User: How can a binder grip a surface that mixes greasy side chains, acidic groups and exposed strand backbone? That is the problem for this 94-residue minibinder against a bacterial DUF4911 domain-containing protein.

Target: MKFLTTFKISKGFDGWLQLIDDLQPYMDKYGYKMLFASTNDDETVVYDLGEANDPDMAMKMLSEPDVINMRKEAGVDLESQEVLSTISKHKIW

Starting binder: LSLLSKGGKLTKKEKKLEKKYRKKAKKLEKVVEELKREVAAYTERDRLNYMAAMRSKAPGAELQARALKAFIRRFAERHGLDMERVERLIREVD

The two are predicted to dock like this:
Amino acid sequence: MKFLTTFKISKGFDGWLQLIDDLQPYMDKYGYKMLFASTNDDETVVYDLGEANDPDMAMKMLSEPDVINMRKEAGVDLESQEVLSTISKHKIW
Amino acid sequence: LSLLSKGGKLTKKEKKLEKKYRKKAKKLEKVVEELKREVAAYTERDRLNYMAAMRSKAPGAELQARALKAFIRRFAERHGLDMERVERLIREVD
């Protein structure tokens, strides 16, 4: 299942990209894959397209204390996170 | 100031604050159940967002309560509910 997600960040997009690299072992463990990520002009909001084998496992990953702390330290505003849509098809040209 | 620390070592002040927010989170869950009955359809998007807000309790009930309030506001706006009433319901939790 694919999700289009948004959240606020306070430490810029490059810091968030480093977080995603650091989270790779957790993403592998829980069957989550980042397909696409983007940010707005002032780098305060992220829009991402993720894919999860099981949405419940993806939510368990986000509930891991270490994942929560890593996201907070990277500047993610955890309460701002929102699933904008489930996604059935995507294409990148 | 951390309201929760890893390892579960909380002071008396931190335990009291955690209990306070746990009560607020339970009241906010009741607000969600009330509002769910007022919408034409409770969507998969709504379910996923609610599940995420509920799972925010790992760092503490304060974050969960803030996540539930954010969910309620976004959910109500998406479904065209009376936002003045919704804000009143949220205020009454406090």

Model: It has to cover nonpolar patches while finding partners for polar groups that lose their water. All structures and outcomes here are computed predictions, not measurements. Each step mutates the parent, the best binder so far, and only improvements carry forward. Residues are the binder's unless marked as the target's.

User: Is tyrosine in place of Leu48 expected to keep, gain or lose binding?

Model: Likely to keep it. On helix 2, Leu48 lies against target Phe3, Met59 and Val83. Tyrosine retains target Phe3 and trades the others for target Met1, Pro55 and Thr86, apparently an even exchange. Leucine stays.

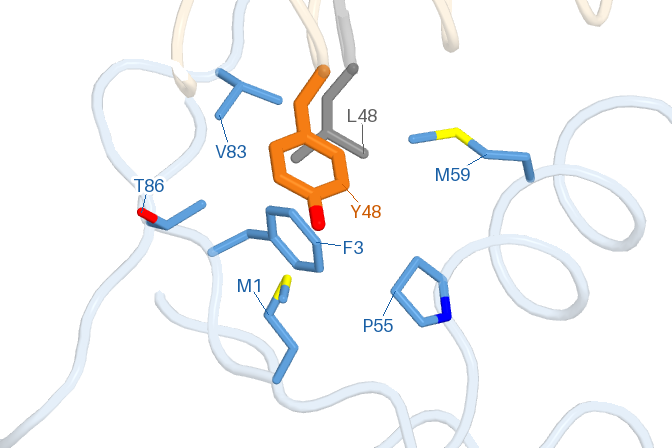
Tyrosine in place of Leu48, with the old side chain gray, the new orange, and target residues including Phe3, Met59 and Val83 blue. Dashes in these pictures mark polar contacts in a single prediction; the text follows the consensus of the predictions, so the two can differ.

User: Say whether tyrosine in place of Arg47 hurts or helps.

Model: It hurts predicted binding badly. Arg47, on helix 2, only grazes target Asp56, yet the variant has no reliable placement. Losing a positive charge near that acid may matter, but so faint a contact hardly explains the drop.

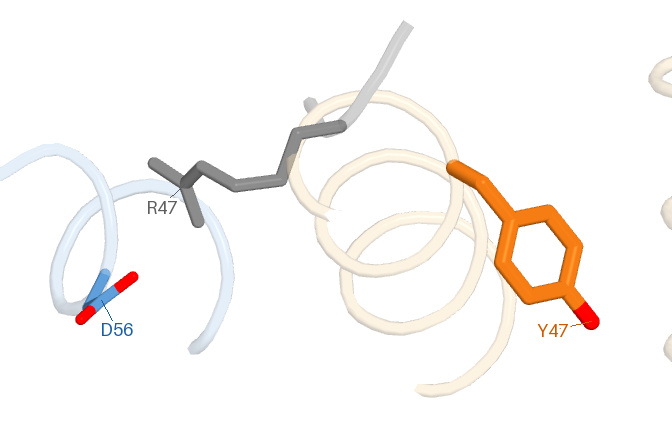
Tyrosine in place of Arg47, overlaid on the parent's pose near target Asp56.

User: Is glycine in place of Pro59 deleterious to binding?

Model: No, it is predicted to be advantageous, and it carries forward. Proline has no stable target contact, while glycine brushes target Ile68 and Lys72, and neighboring Ala58 now meets target Ser63. Removing the rigid ring may let this part of helix 2 settle.

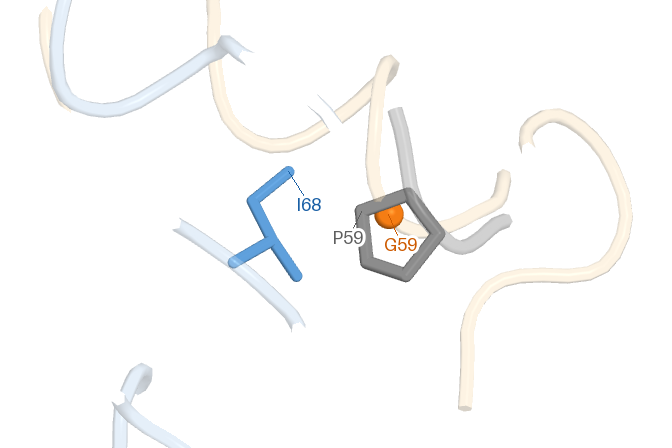
Glycine in place of Pro59, near target Ile68.

User: What's the verdict on lysine in place of Ser5 with aspartate in place of Arg45?

Model: Unfavorable: weaker predicted binding. Loop position 5 loses its hydrogen bond to target Asn69. On helix 2, Arg45 forms a salt bridge with target Glu82 and hydrogen-bonds to the backbone of target Val83 and Leu84; aspartate bonds to target Thr86 instead. Arg78 also loses its bridge to target Glu82. Charge reversal is a plausible cause, though either mutation could contribute.

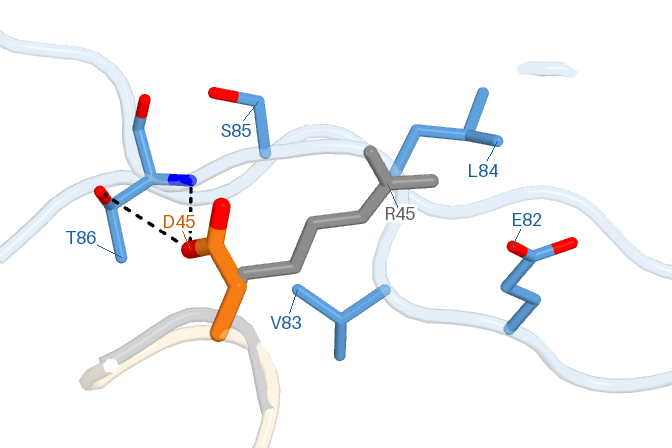
Aspartate in place of Arg45, beside target Glu82 through Thr86.

User: Compared with the parent, does phenylalanine in place of Met51 improve binding?

Model: No, predicted binding declines. Both side chains touch target Asp56 and Met59, but helix 2 neighbors Ala52 and Arg55 lose contact with that methionine, although Arg55 gains a hydrogen bond to target Ser63. The stiff ring may fit less well than a flexible chain.

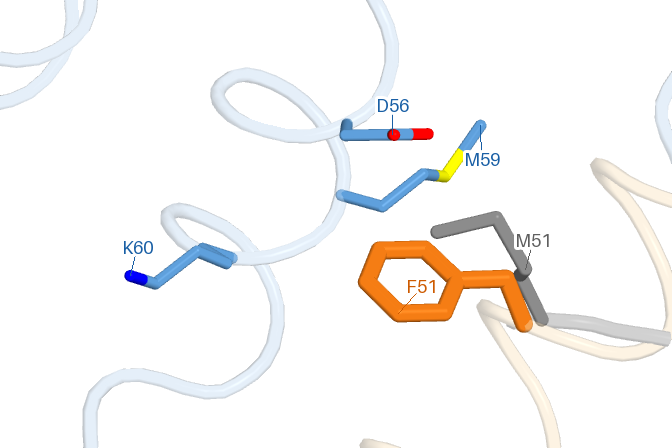
Phenylalanine in place of Met51, near target Asp56, Met59 and Lys60.

User: Should serine in place of Leu63 keep, gain or lose binding?

Model: It is expected to lose binding. Leu63, on helix 3, rests against target Leu78, whereas serine merely skims target Glu79. A small polar group probably leaves that greasy spot less covered.

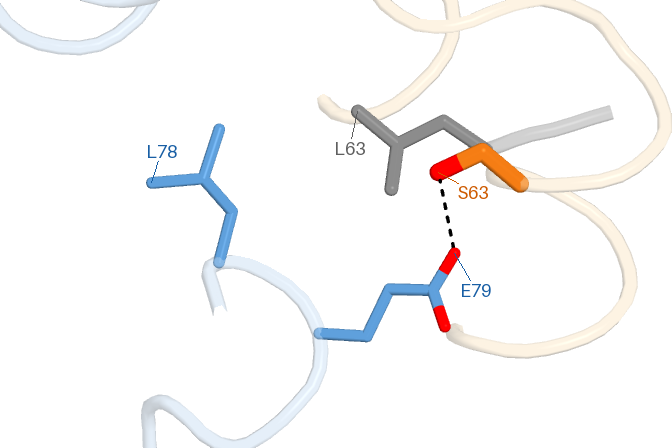
Serine in place of Leu63, near target Leu78 and Glu79.

User: Do tyrosine in place of Leu1 and isoleucine in place of Ala52 hurt or help?

Model: They help predicted binding greatly, and both join the parent. Position 1, in a loop, hardly reaches the target either way. Ile52 keeps alanine's contact with target Met59 and adds target Leu62 and Gln81. Fuller packing may explain the gain, but neither mutation is tested alone.

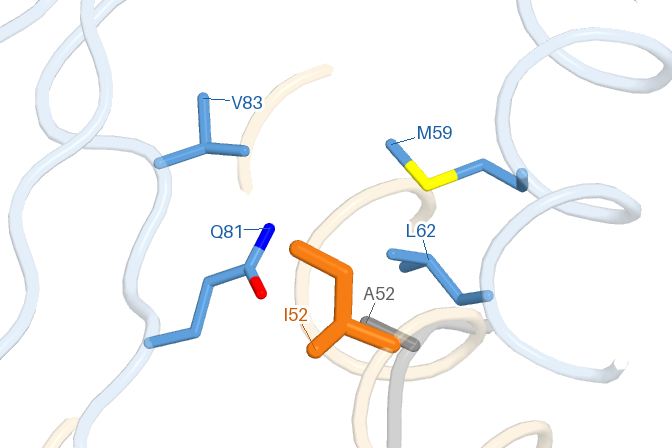
Isoleucine in place of Ala52, among target Met59, Leu62, Gln81 and Val83.

User: Are histidine in place of Ala58 and histidine in place of Arg74 deleterious?

Model: Yes, severely so in the prediction. Position 58 still touches target Ser63. On helix 3, His74 reaches target Glu82 without arginine's salt bridge, as suits a shorter, mostly neutral side chain. Ile52 also loses target Leu62, and Arg55 its backbone hydrogen bond to target Ser63, so the cause may be shared.

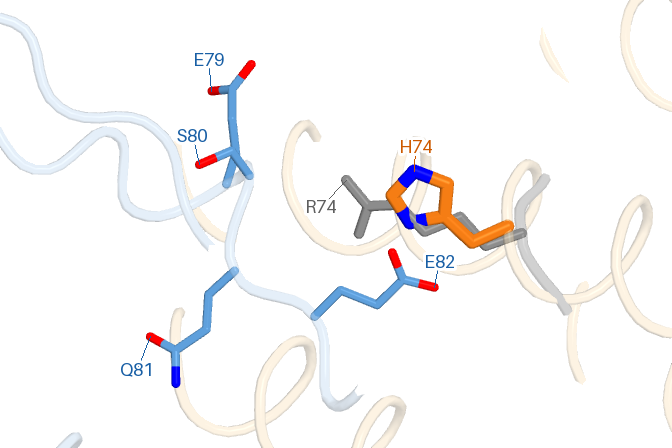
Histidine in place of Arg74, beside target Glu79 through Glu82.

User: What's the verdict on serine in place of Arg55 with tyrosine in place of Ser56?

Model: Favorable: stronger predicted binding, so both are kept. Position 55 shifts its packing from target Met59 and Lys60 to target Leu62 and Ser63. Ser56 has no lasting contact, but tyrosine lies against target Leu78 and hydrogen-bonds to its backbone, a good use of a ring with a polar tip. Ala58 moves onto target Pro65. Together, these gains seem to outweigh Ile52 leaving target Leu62.

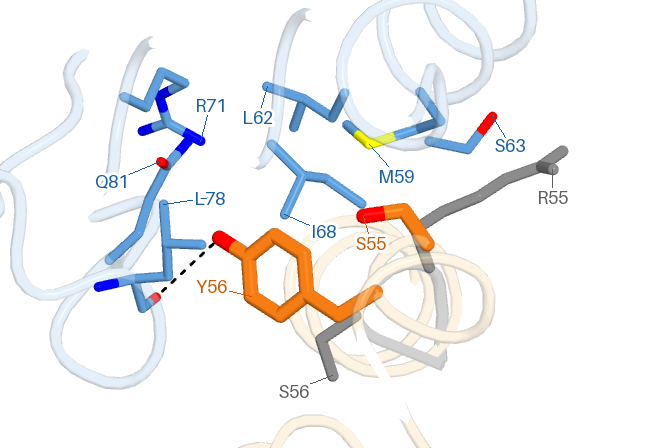
Serine in place of Arg55 and tyrosine in place of Ser56, near target Leu62, Ser63 and Leu78.

User: Do leucine in place of Ser2 and threonine in place of Ile52 improve on the parent?

Model: No, predicted binding is on a par, and the parent stays. Loop position 2 goes from a faint contact to no steady one. Thr52 holds target Gln81 but releases target Met59, and Arg78's salt bridge disappears. Threonine branches like isoleucine, which may preserve enough of the fit.

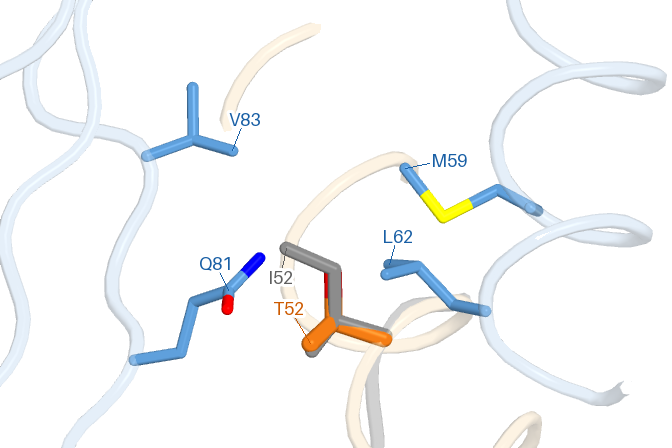
Threonine in place of Ile52, near target Met59 and Gln81.

User: With aspartate in place of Ser55 and asparagine in place of Gly59, is binding kept, gained or lost?

Model: A loss is expected. Asn59 adds packing against target Pro65 and Ile68 and a hydrogen bond to the backbone of target Ser63. However, Asp55 gives up serine's close fit against target Leu62 and Ser63, and Ala58 leaves target Pro65. A carboxylate may be costly to bury here.

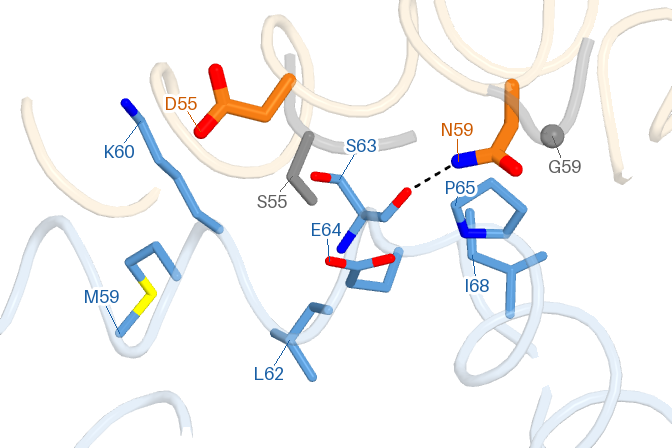
Aspartate in place of Ser55 and asparagine in place of Gly59, near target Leu62, Ser63, Pro65 and Ile68.

User: Say whether valine in place of Tyr56 with tyrosine in place of Leu63 hurts or helps.

Model: It hurts modelled binding. Both positions still touch target Leu78, but valine lacks Tyr56's hydrogen bond, and Arg78 loses its salt bridge. Tyr63 bonds to the backbone of target Leu78 and Glu79, apparently without making up the difference.

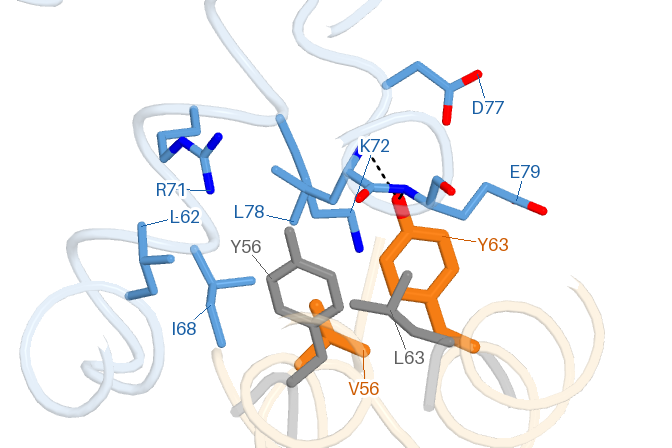
Valine in place of Tyr56 and tyrosine in place of Leu63, near target Leu78 and Glu79.

User: Are isoleucine in place of Asn49 and lysine in place of Arg78 deleterious?

Model: Yes, predicted binding is far weaker, with no dependable bound structure. In the parent, Asn49 on helix 2 hydrogen-bonds to the backbone of target Val83, and Arg78 on helix 3 pairs with target Glu82. Lysine keeps the charge while isoleucine's side chain cannot hydrogen-bond, making position 49 the likelier cause.

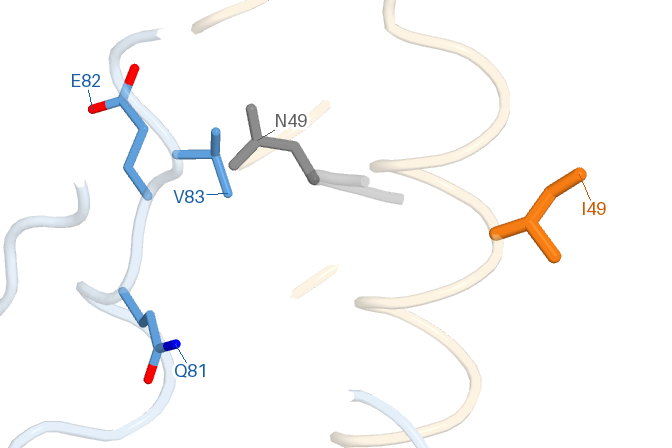
Isoleucine in place of Asn49, overlaid on the parent's pose beside target Gln81 through Val83.

User: What's the verdict on tyrosine in place of Arg45 with tyrosine in place of Ala70?

Model: Unfavorable: much weaker predicted binding, and the binder's placement is uncertain. Tyrosine cannot reproduce Arg45's salt bridge with target Glu82. Ala70, on helix 3, only brushes target Glu79, and a ring there might add crowding.

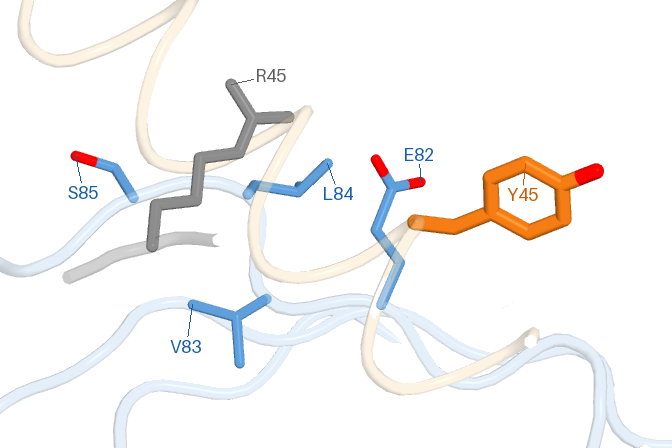
Tyrosine in place of Arg45, overlaid on the parent's pose beside target Glu82 through Ser85.

User: Do tryptophan in place of Asn49 and asparagine in place of Ala67 improve on the parent?

Model: No, computed binding declines sharply. Position 49 loses its hold on target Glu82 and Val83, and position 67 its light touch on target Glu79. The binder shifts, breaking the salt bridges from Arg45 to target Glu82 and Arg47 to target Asp56. Tryptophan may be too bulky to lie against the strand.

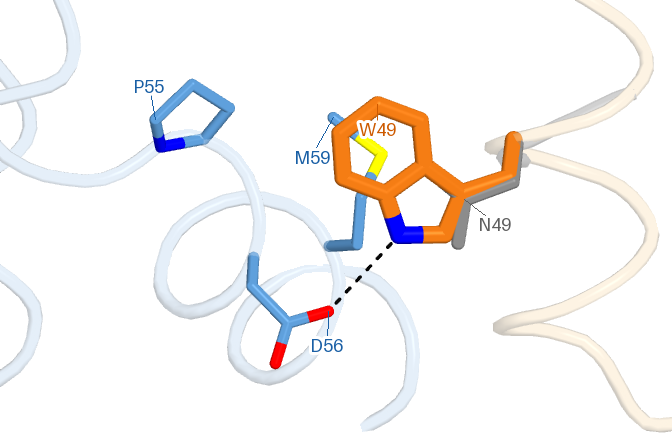
Tryptophan in place of Asn49, with the parent overlaid on the new pose, and target Pro55, Asp56 and Met59.

User: Is isoleucine in place of Arg45 expected to keep, gain or lose binding?

Model: A large loss is expected, with no trustworthy bound arrangement. Isoleucine's side chain offers neither charge for target Glu82 nor hydrogen bonds for the backbone of target Val83 and Leu84. This lone mutation points to Arg45 as an anchor.

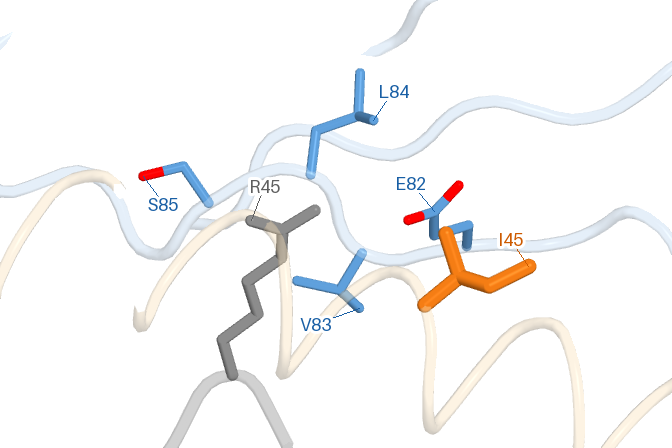
Isoleucine in place of Arg45, overlaid on the parent's pose beside target Glu82 through Ser85.

User: Do arginine in place of Glu44 and proline in place of Arg66 hurt or help?

Model: They hurt predicted binding greatly. Position 44, on helix 2, keeps target Thr86 but loses target Met1. Proline touches target Glu79 without Arg66's salt bridge and may distort helix 3. Arg47 and Met51 also lose target Asp56, so the damage is spread out.

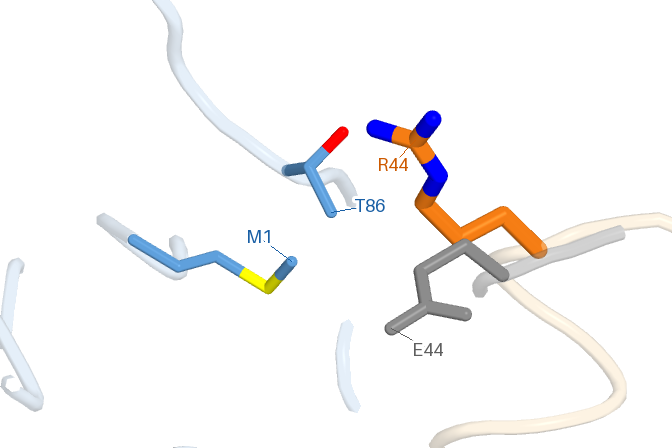
Arginine in place of Glu44, near target Met1 and Thr86.

User: Are serine in place of Gly59 and lysine in place of Arg66 deleterious?

Model: Yes, they are predicted to be. Serine sits more firmly against target Ile68, but Lys66 touches target Glu79 without forming the salt bridge. Arginine's reach and geometry may matter beyond its charge, or position 59 may prefer glycine's flexibility.

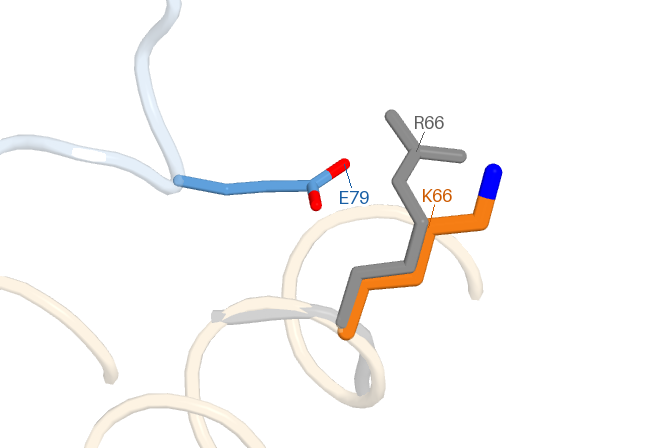
Lysine in place of Arg66, beside target Glu79.

User: Which design ranks highest overall?

Model: The one carrying Tyr1, Ile52, Ser55, Tyr56 and Gly59. It is predicted to bind far better than the start, with a confidently modelled interface.

Final binder: YSLLSKGGKLTKKEKKLEKKYRKKAKKLEKVVEELKREVAAYTERDRLNYMIAMSYKAGGAELQARALKAFIRRFAERHGLDMERVERLIREVD

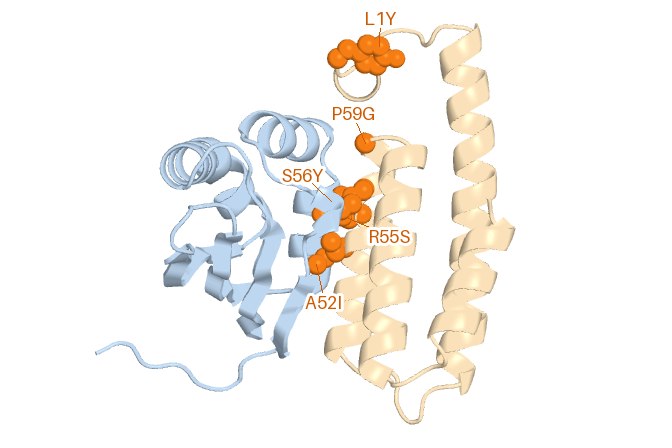
The final complex, with the target pale blue, the binder pale orange and side chains that differ from the start as orange spheres.

User: What does this target want from a binder?

Model: The predictions favor hydrogen-bond donors, Arg45 and Asn49, against the target's strand backbone. They also favor arginines facing its acids: Arg45 and Arg74 at target Glu82, Arg66 at target Glu79, and Arg47 at target Asp56. Arg78's bridge seems more dispensable.

For packing, they favor flexible Met51 at target Met59, leucine or tyrosine at 48, branched isoleucine or threonine at 52, and Leu63 and Tyr56 around target Leu78, with small residues at 55 and 59, namely serine and glycine.

They disfavor replacing the polar anchors with hydrophobic side chains, adding acids at 45 or 55, putting phenylalanine at 51, or shrinking Leu63 to serine. Single mutations support the preferences at 45, 47, 48, 51, 59 and 63; the rest are inferred from paired mutations.